Designing a minibinder for a CBS domain-containing protein from Bacillota

Target: MNILVLLIPKSQVEFVEDTFTIRQTIEKMSHHHYSAIPVINGKGEYVGTIKEGDLLWYIKENCDLNYKNAEHICIKEINRIKDNIAINSRQTVEELLDLSMEQNFIPVVDDFNHFIGIVTRKSIIKYLIKNKN

Starting binder: NVEDDKELLLIILRRLLERYDDVPDYGYIDGRDPKGEKILELFKRAIKLYRRYKRRQEEEEEEEEEEEEEEEQ

Co-folded model of the target and the binder:
Amino acid sequence: MNILVLLIPKSQVEFVEDTFTIRQTIEKMSHHHYSAIPVINGKGEYVGTIKEGDLLWYIKENCDLNYKNAEHICIKEINRIKDNIAINSRQTVEELLDLSMEQNFIPVVDDFNHFIGIVTRKSIIKYLIKNKN
Amino acid sequence: NVEDDKELLLIILRRLLERYDDVPDYGYIDGRDPKGEKILELFKRAIKLYRRYKRRQEEEEEEEEEEEEEEEQ
Repeated sequence: MNILVLLIPKSQVEFVEDTFTIRQTIEKMSHHHYSAIPVINGKGEYVGTIKEGDLLWYIKENCDLNYKNAEHICIKEINRIKDNIAINSRQTVEELLDLSMEQNFIPVVDDFNHFIGIVTRKSIIKYLIKNKN
Repeated sequence: NVEDDKELLLIILRRLLERYDDVPDYGYIDGRDPKGEKILELFKRAIKLYRRYKRRQEEEEEEEEEEEEEEEQ
């Protein structure tokens, strides 16, 4: 079974570019109530996952950070503790299910590491219900 | 048996579907809420049960094929 059947395509996914500022990233995450968001570079490649804890830790370590500083610092400069592991669209459903137990969402990439979307636990649940036979 | 596994799996999956949103909330459920920890454990149980169900289903199909081949010989 092809994991693309479970894919939420990139056009329906919120993400940020690695050139986003800290302020832009916080605002986008806050607007959608996300605690984690995929990060893509200018070539469309998946580069990692920014989590609320990464941003909070950066702010705490840089005591003079304020809105003006947050407007000038790109998120590529932030140390990320743990990126969500991406899966290649050609990998198996079994590998996807293993990852889903550790990550709420799984970034999906092609052979060139281009971000094509995500799979969530909800998309997996819906799939399993439809394929009960 | 296989039908019992299937019925339990569907019950669990339907309960999980009510707890997860259609719109991606990428980290809100992932164990930061006490109820979220129970939901994650239920999700992991569903995956294990799905794998058991599929394995048993394949075993039954193989046994049926072997019986048919023996009868034809």

Every structure and outcome here came from computation, with no laboratory measurement behind it.

The starting binder served as the first template, the best design so far. After alanine in place of Asp30 and histidine in place of Gln57, its interface was predicted to be about as stable as before. Asp30 had no steady partner and Gln57 only grazed the target's Asn133, so little was at stake. The template stayed.

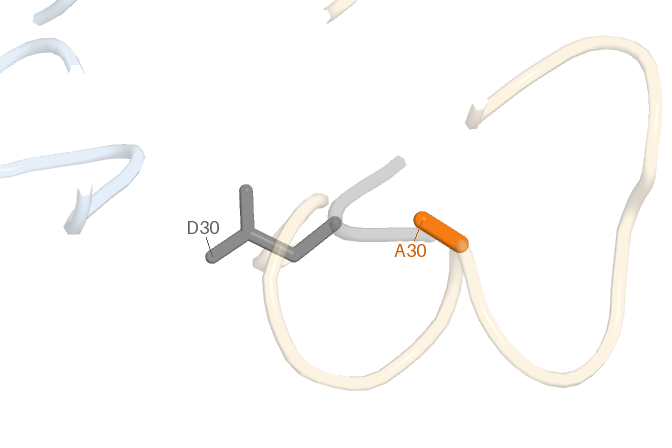
Alanine in place of Asp30, with the old binder overlaid on the new pose, old side chain gray and new orange; target residues, blue elsewhere, are too distant to appear. Only one of the repeated predictions is pictured each time, with dashes for its possible hydrogen bonds; the text follows the consensus of the predictions, so the two can differ.

Next came glycine in place of Asp25, aspartate in place of Gly31 and tryptophan in place of Phe43, and the predicted call was better. In the second helix, Trp43 kept most of phenylalanine's packing, including the target's Ile124 and Ile125, and added hydrogen bonding to its Ser100, something an indole can offer and a phenyl ring cannot. The loop's Asp31 gained a backbone hydrogen bond to the target's Ser35. Either could have helped, and all three changes entered the template.

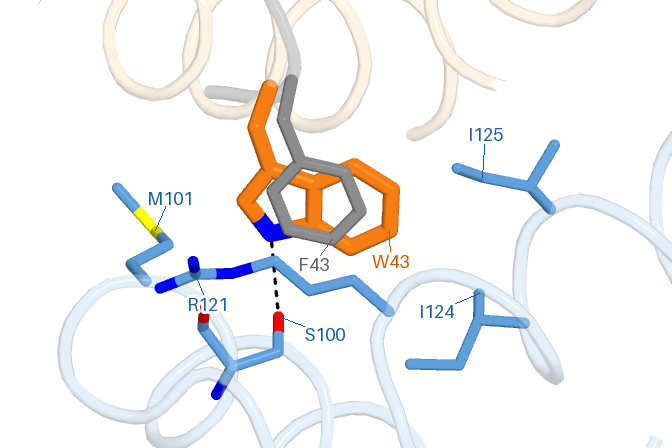
Tryptophan in place of Phe43, with target Ser100, Met101, Arg121, Ile124 and Ile125.

With tyrosine in place of Arg14, glutamate in place of Asp21 and asparagine in place of Arg51, modelled association was disfavored relative to the template. The first two preserved their contacts. Short, neutral Asn51, however, lost arginine's salt bridges to the target's Glu94 and Asp98, the likeliest cost.

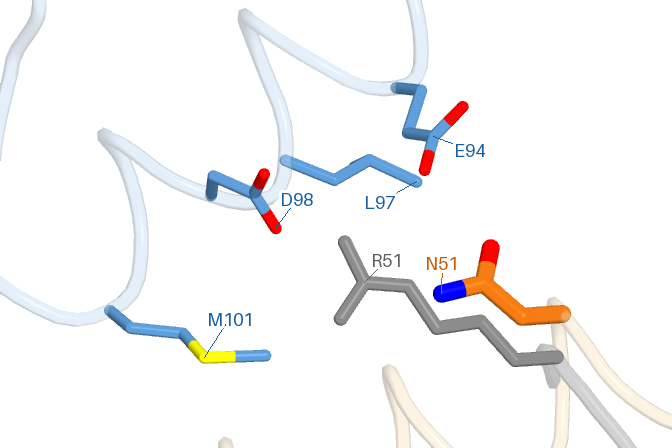
Asparagine in place of Arg51, with target Glu94, Leu97, Asp98 and Met101.

What methionine in place of Leu13 and proline in place of Tyr28 did, basically, was reduce predicted binding. Met13 covered the same hydrophobic patch as leucine. Pro28 gave up the tyrosine's packing against the target's Ile8, Ile118 and Thr120 and its hydrogen bond to Tyr34, suggesting that the loop needed that large ring.

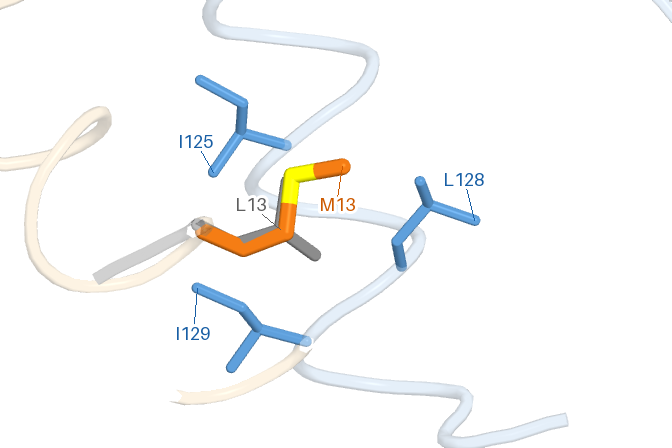
Methionine in place of Leu13, with target Ile125, Leu128 and Ile129.

The computed outcome of tryptophan in place of Tyr20, serine in place of Pro24 and alanine in place of Arg51 was a greatly destabilized complex. Trp20 still lay against the target's Arg121 and Ile125, and position 24 had no steady contact either way. But the salt bridges from position 51 vanished again, and the pose shifted.

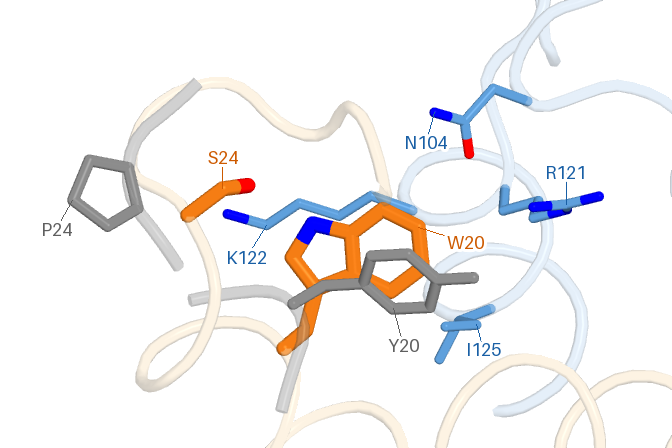
Tryptophan in place of Tyr20 and serine in place of Pro24, with target Asn104, Arg121, Lys122 and Ile125.

In the candidate with threonine in place of Leu17, lysine in place of Ile29 and asparagine in place of Trp43, predicted recognition was far poorer. No reliable pose emerged. Leu17 and Trp43 had both covered the target's Ile125, and Ile29 its Tyr34, Phe105 and Ile118, so polar replacements probably stripped away too much hydrophobic contact.

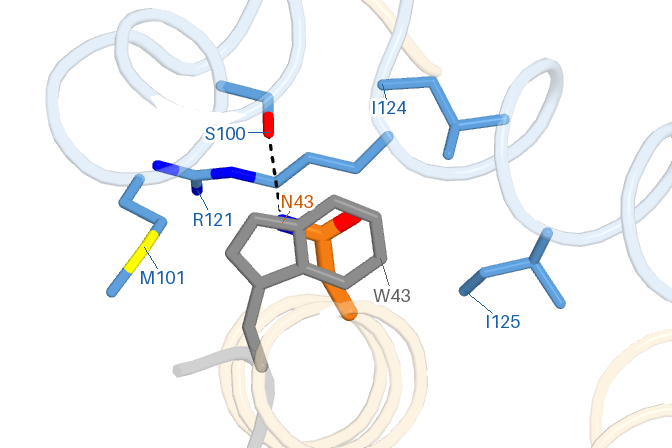
Asparagine in place of Trp43, with target Ser100, Met101, Arg121, Ile124 and Ile125.

After asparagine in place of Arg32 and arginine in place of Lys54, the modelled interface was plausibly as stable as before. A faint touch on the target's Ser35 disappeared and another on its Asn133 appeared. The template stayed.

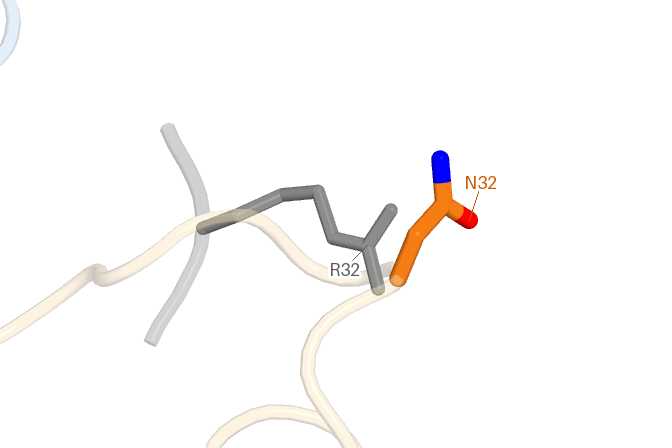
Asparagine in place of Arg32, with the old binder overlaid on the new pose and no target residue near enough to draw.

For aspartate in place of Tyr20, histidine in place of Arg32 and aspartate in place of Trp43, the predicted call was far worse. The binder could not be placed with confidence. Both aromatic rings had rested on the target's Ile125, a surface presumably ill suited to small, charged carboxylates.

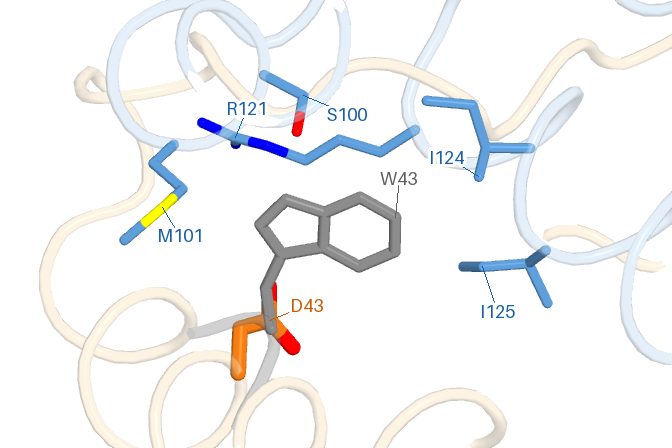
Aspartate in place of Trp43, overlaid on the earlier pose, with target Ser100, Met101, Arg121, Ile124 and Ile125.

With methionine in place of Asp30, serine in place of Asp31 and valine in place of Arg51, computed association was strongly disfavored. In this template, both aspartates had hydrogen-bonded to the target's Ser35, and Asp30 also to its Asn104. Met30 merely leaned on that serine, while Ser31 and Val51 held nothing steadily. Polar anchors had gone from both loop and helix, and the losses may have compounded.

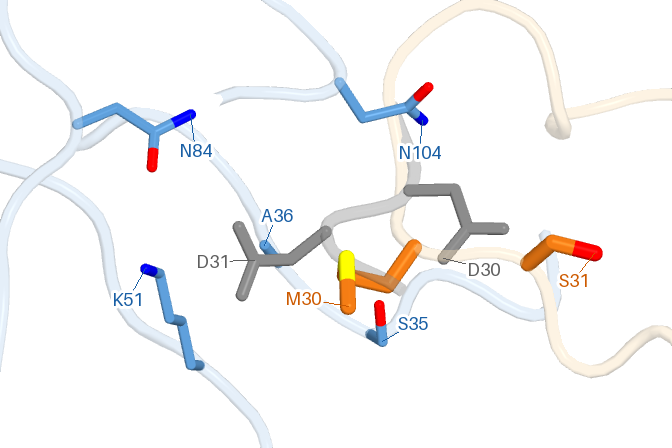
Methionine in place of Asp30 and serine in place of Asp31, with target Ser35, Ala36, Lys51, Asn84 and Asn104.

What valine in place of Ile29 and serine in place of Asp33 did was boost predicted binding. Surprisingly, Val29 lost isoleucine's packing, and position 33 had no steady partner before or after. The binder's Asp31, though, gained a salt bridge to the target's Arg121, so perhaps the loop had settled differently. Both changes were carried forward.

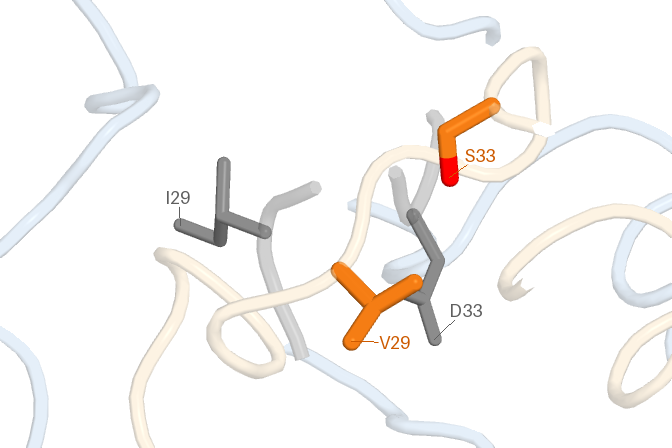
Valine in place of Ile29 and serine in place of Asp33, with the old binder overlaid on the new pose and no target residue close enough to show.

The outcome of alanine in place of Leu16, glycine in place of Asp31 and arginine in place of Lys44 was a much less stable modelled complex. Position 16 only brushed the target either way, and Arg44 loosened against its Met101. Gly31 erased the new salt bridge, probably the larger loss.

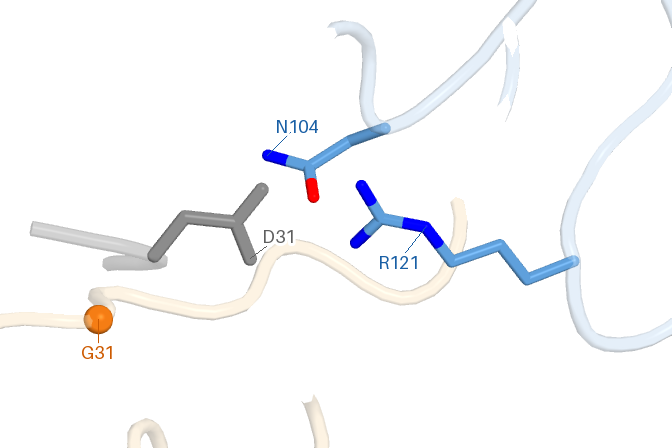
Glycine in place of Asp31, with target Asn104 and Arg121.

With aspartate in place of Trp43 and serine in place of Tyr53, predicted recognition was far poorer, with no dependable pose. Tyr53 had packed against only the target's Asn133, whereas Trp43 had filled a broad, largely hydrophobic site, making its removal the likelier cause.

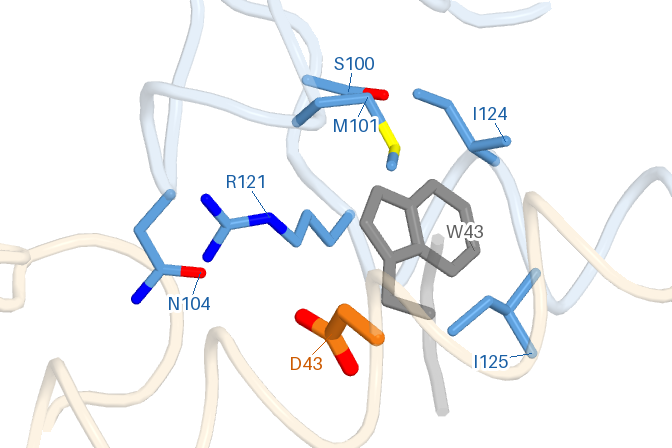
Aspartate in place of Trp43, with target Ser100, Met101, Asn104, Arg121, Ile124 and Ile125.

After serine in place of Gly25 and aspartate in place of Tyr53, the predicted interface was less stable. Ser25 made only glancing contacts. Asp53 let go of the target's Asn133, and the binder's Lys6 lost its hold on the neighboring Lys132. A new salt bridge from the binder's Lys54 to the target's Glu94 apparently did not compensate.

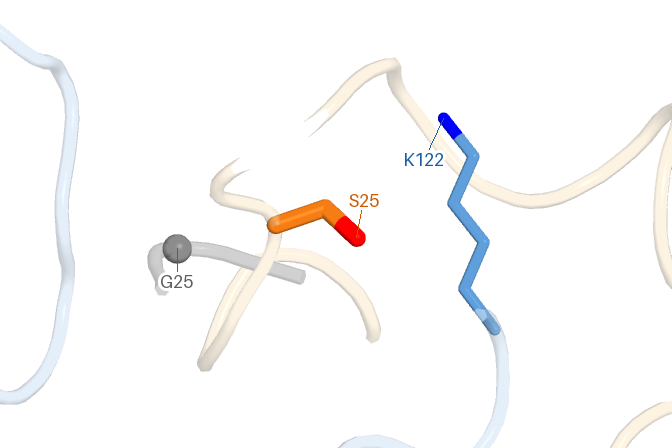
Serine in place of Gly25, with the old binder overlaid on the new pose, beside target Lys122.

For leucine in place of Lys6, glutamate in place of Asp22 and phenylalanine in place of Trp43, the computed call was far worse. Glu22, like the aspartate, had no steady partner. Leu6 and Phe43 kept their packing but lost hydrogen bonds to the target's Lys132 and Ser100, respectively. The pose moved, and the binder's Leu13 left the target's Leu128 and Ile129. Those bonds may have helped keep the helices in register.

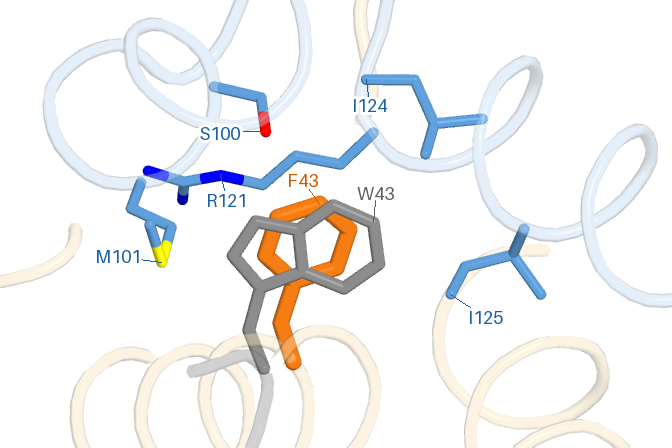
Phenylalanine in place of Trp43, with target Ser100, Met101, Arg121, Ile124 and Ile125.

With proline in place of Tyr26 and valine in place of Leu49, predicted association was favored over the template. Tyr26 had by then only skimmed the target's Ala36. Pro26 packed against its Ile118 and made a backbone hydrogen bond to its Thr120, while the binder's Val23 backbone bonded to the target's Lys122. Proline plausibly stiffened the loop in a useful shape, though Val49, which had no steady contact, could have contributed. Both joined the template.

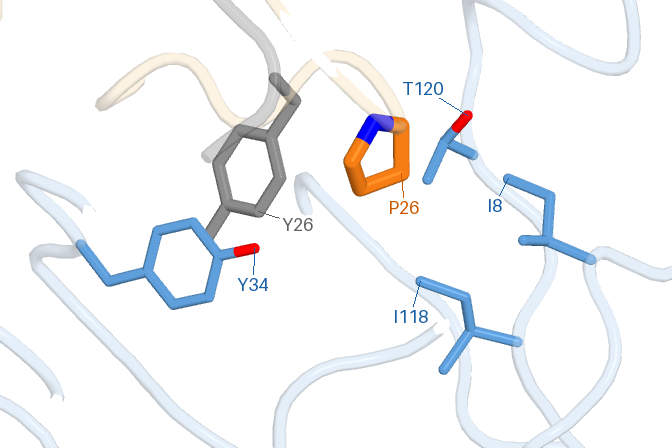
Proline in place of Tyr26, with the old binder overlaid on the new pose, beside target Ile8, Tyr34, Ile118 and Thr120.

What glutamine in place of Asp22 and arginine in place of Lys44 did was reduce modelled binding. Arg44 still packed against the target's Met101, and position 22 had no steady contact either way. Yet the loop lost its backbone bonds to the target's Lys122 and its packing on Ile118, hinting at an indirect effect on its shape.

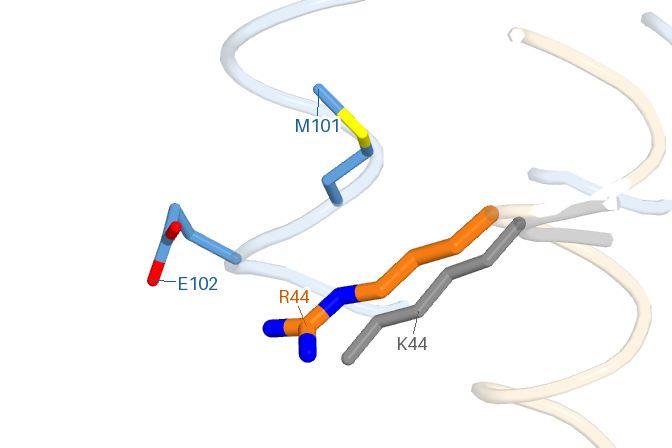
Arginine in place of Lys44, with target Met101 and Glu102.

The predicted outcome of glutamine in place of Arg14, arginine in place of Lys44 and arginine in place of Lys54 was an essentially unchanged complex. Gln14 removed a positive charge near the target's Lys132, Arg44 stayed on its Met101, and Arg54 lost a hydrogen bond to its Asn133. Small effects may have cancelled, and the template stayed.

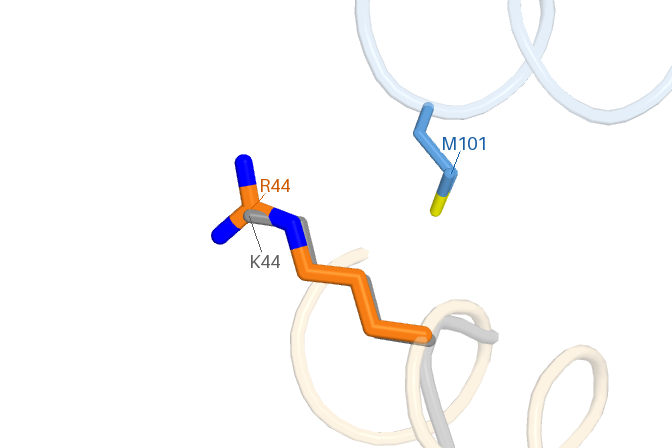
Arginine in place of Lys44, beside target Met101.

With alanine in place of Asp4 and arginine in place of Lys44, predicted recognition was intact, and the template stayed. Position 4 had no steady partner, and arginine again packed against the target's Met101. Its tolerance here suggested that the changes accompanying it had driven the earlier declines.

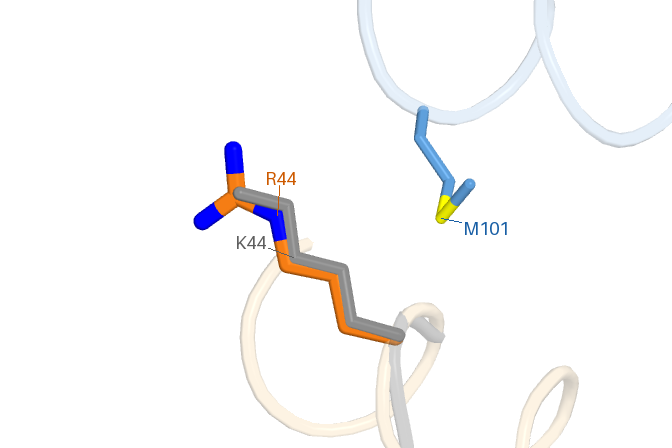
Arginine in place of Lys44, next to target Met101.

The best design overall, predicted to bind far better than the start, carried Gly25, Pro26, Val29, Asp31, Ser33, Trp43 and Val49.

Final binder: NVEDDKELLLIILRRLLERYDDVPGPGYVDDRSPKGEKILELWKRAIKVYRRYKRRQEEEEEEEEEEEEEEEQ

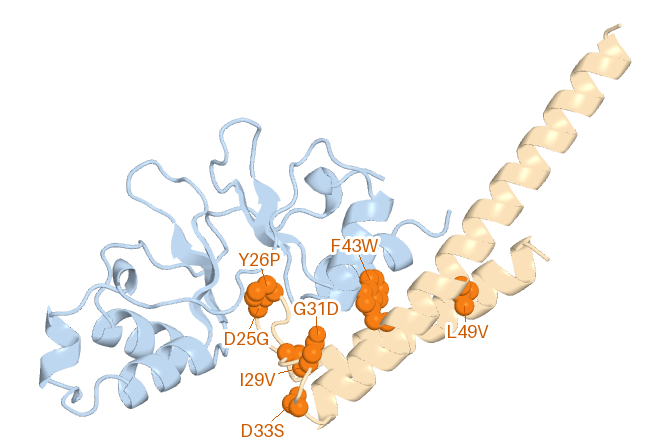
The final complex, with the target pale blue, the binder pale orange and side chains that differ from the start as orange spheres.

The predictions favored hydrophobic coverage of the target's helices: binder Leu13, Leu17 and Tyr20 around Ile125, and Ile47 and Tyr50 against Leu97. They favored tryptophan at binder position 43, combining bulk with a hydrogen bond to the target's Ser100. Around that core, they preferred complementary charges, binder Arg51 facing Glu94 and Asp98 and binder Asp31 facing Arg121, with binder Lys6 and Tyr53 holding the target's tail. In the loop, they favored Pro26 and aromatic Tyr28 against the target's Ile118, and a backbone able to hydrogen-bond to its Thr120 and Lys122. They disfavored small polar residues in the core, lost salt bridges and disturbance of that loop, although changes always came in groups, so each individual role remained an inference.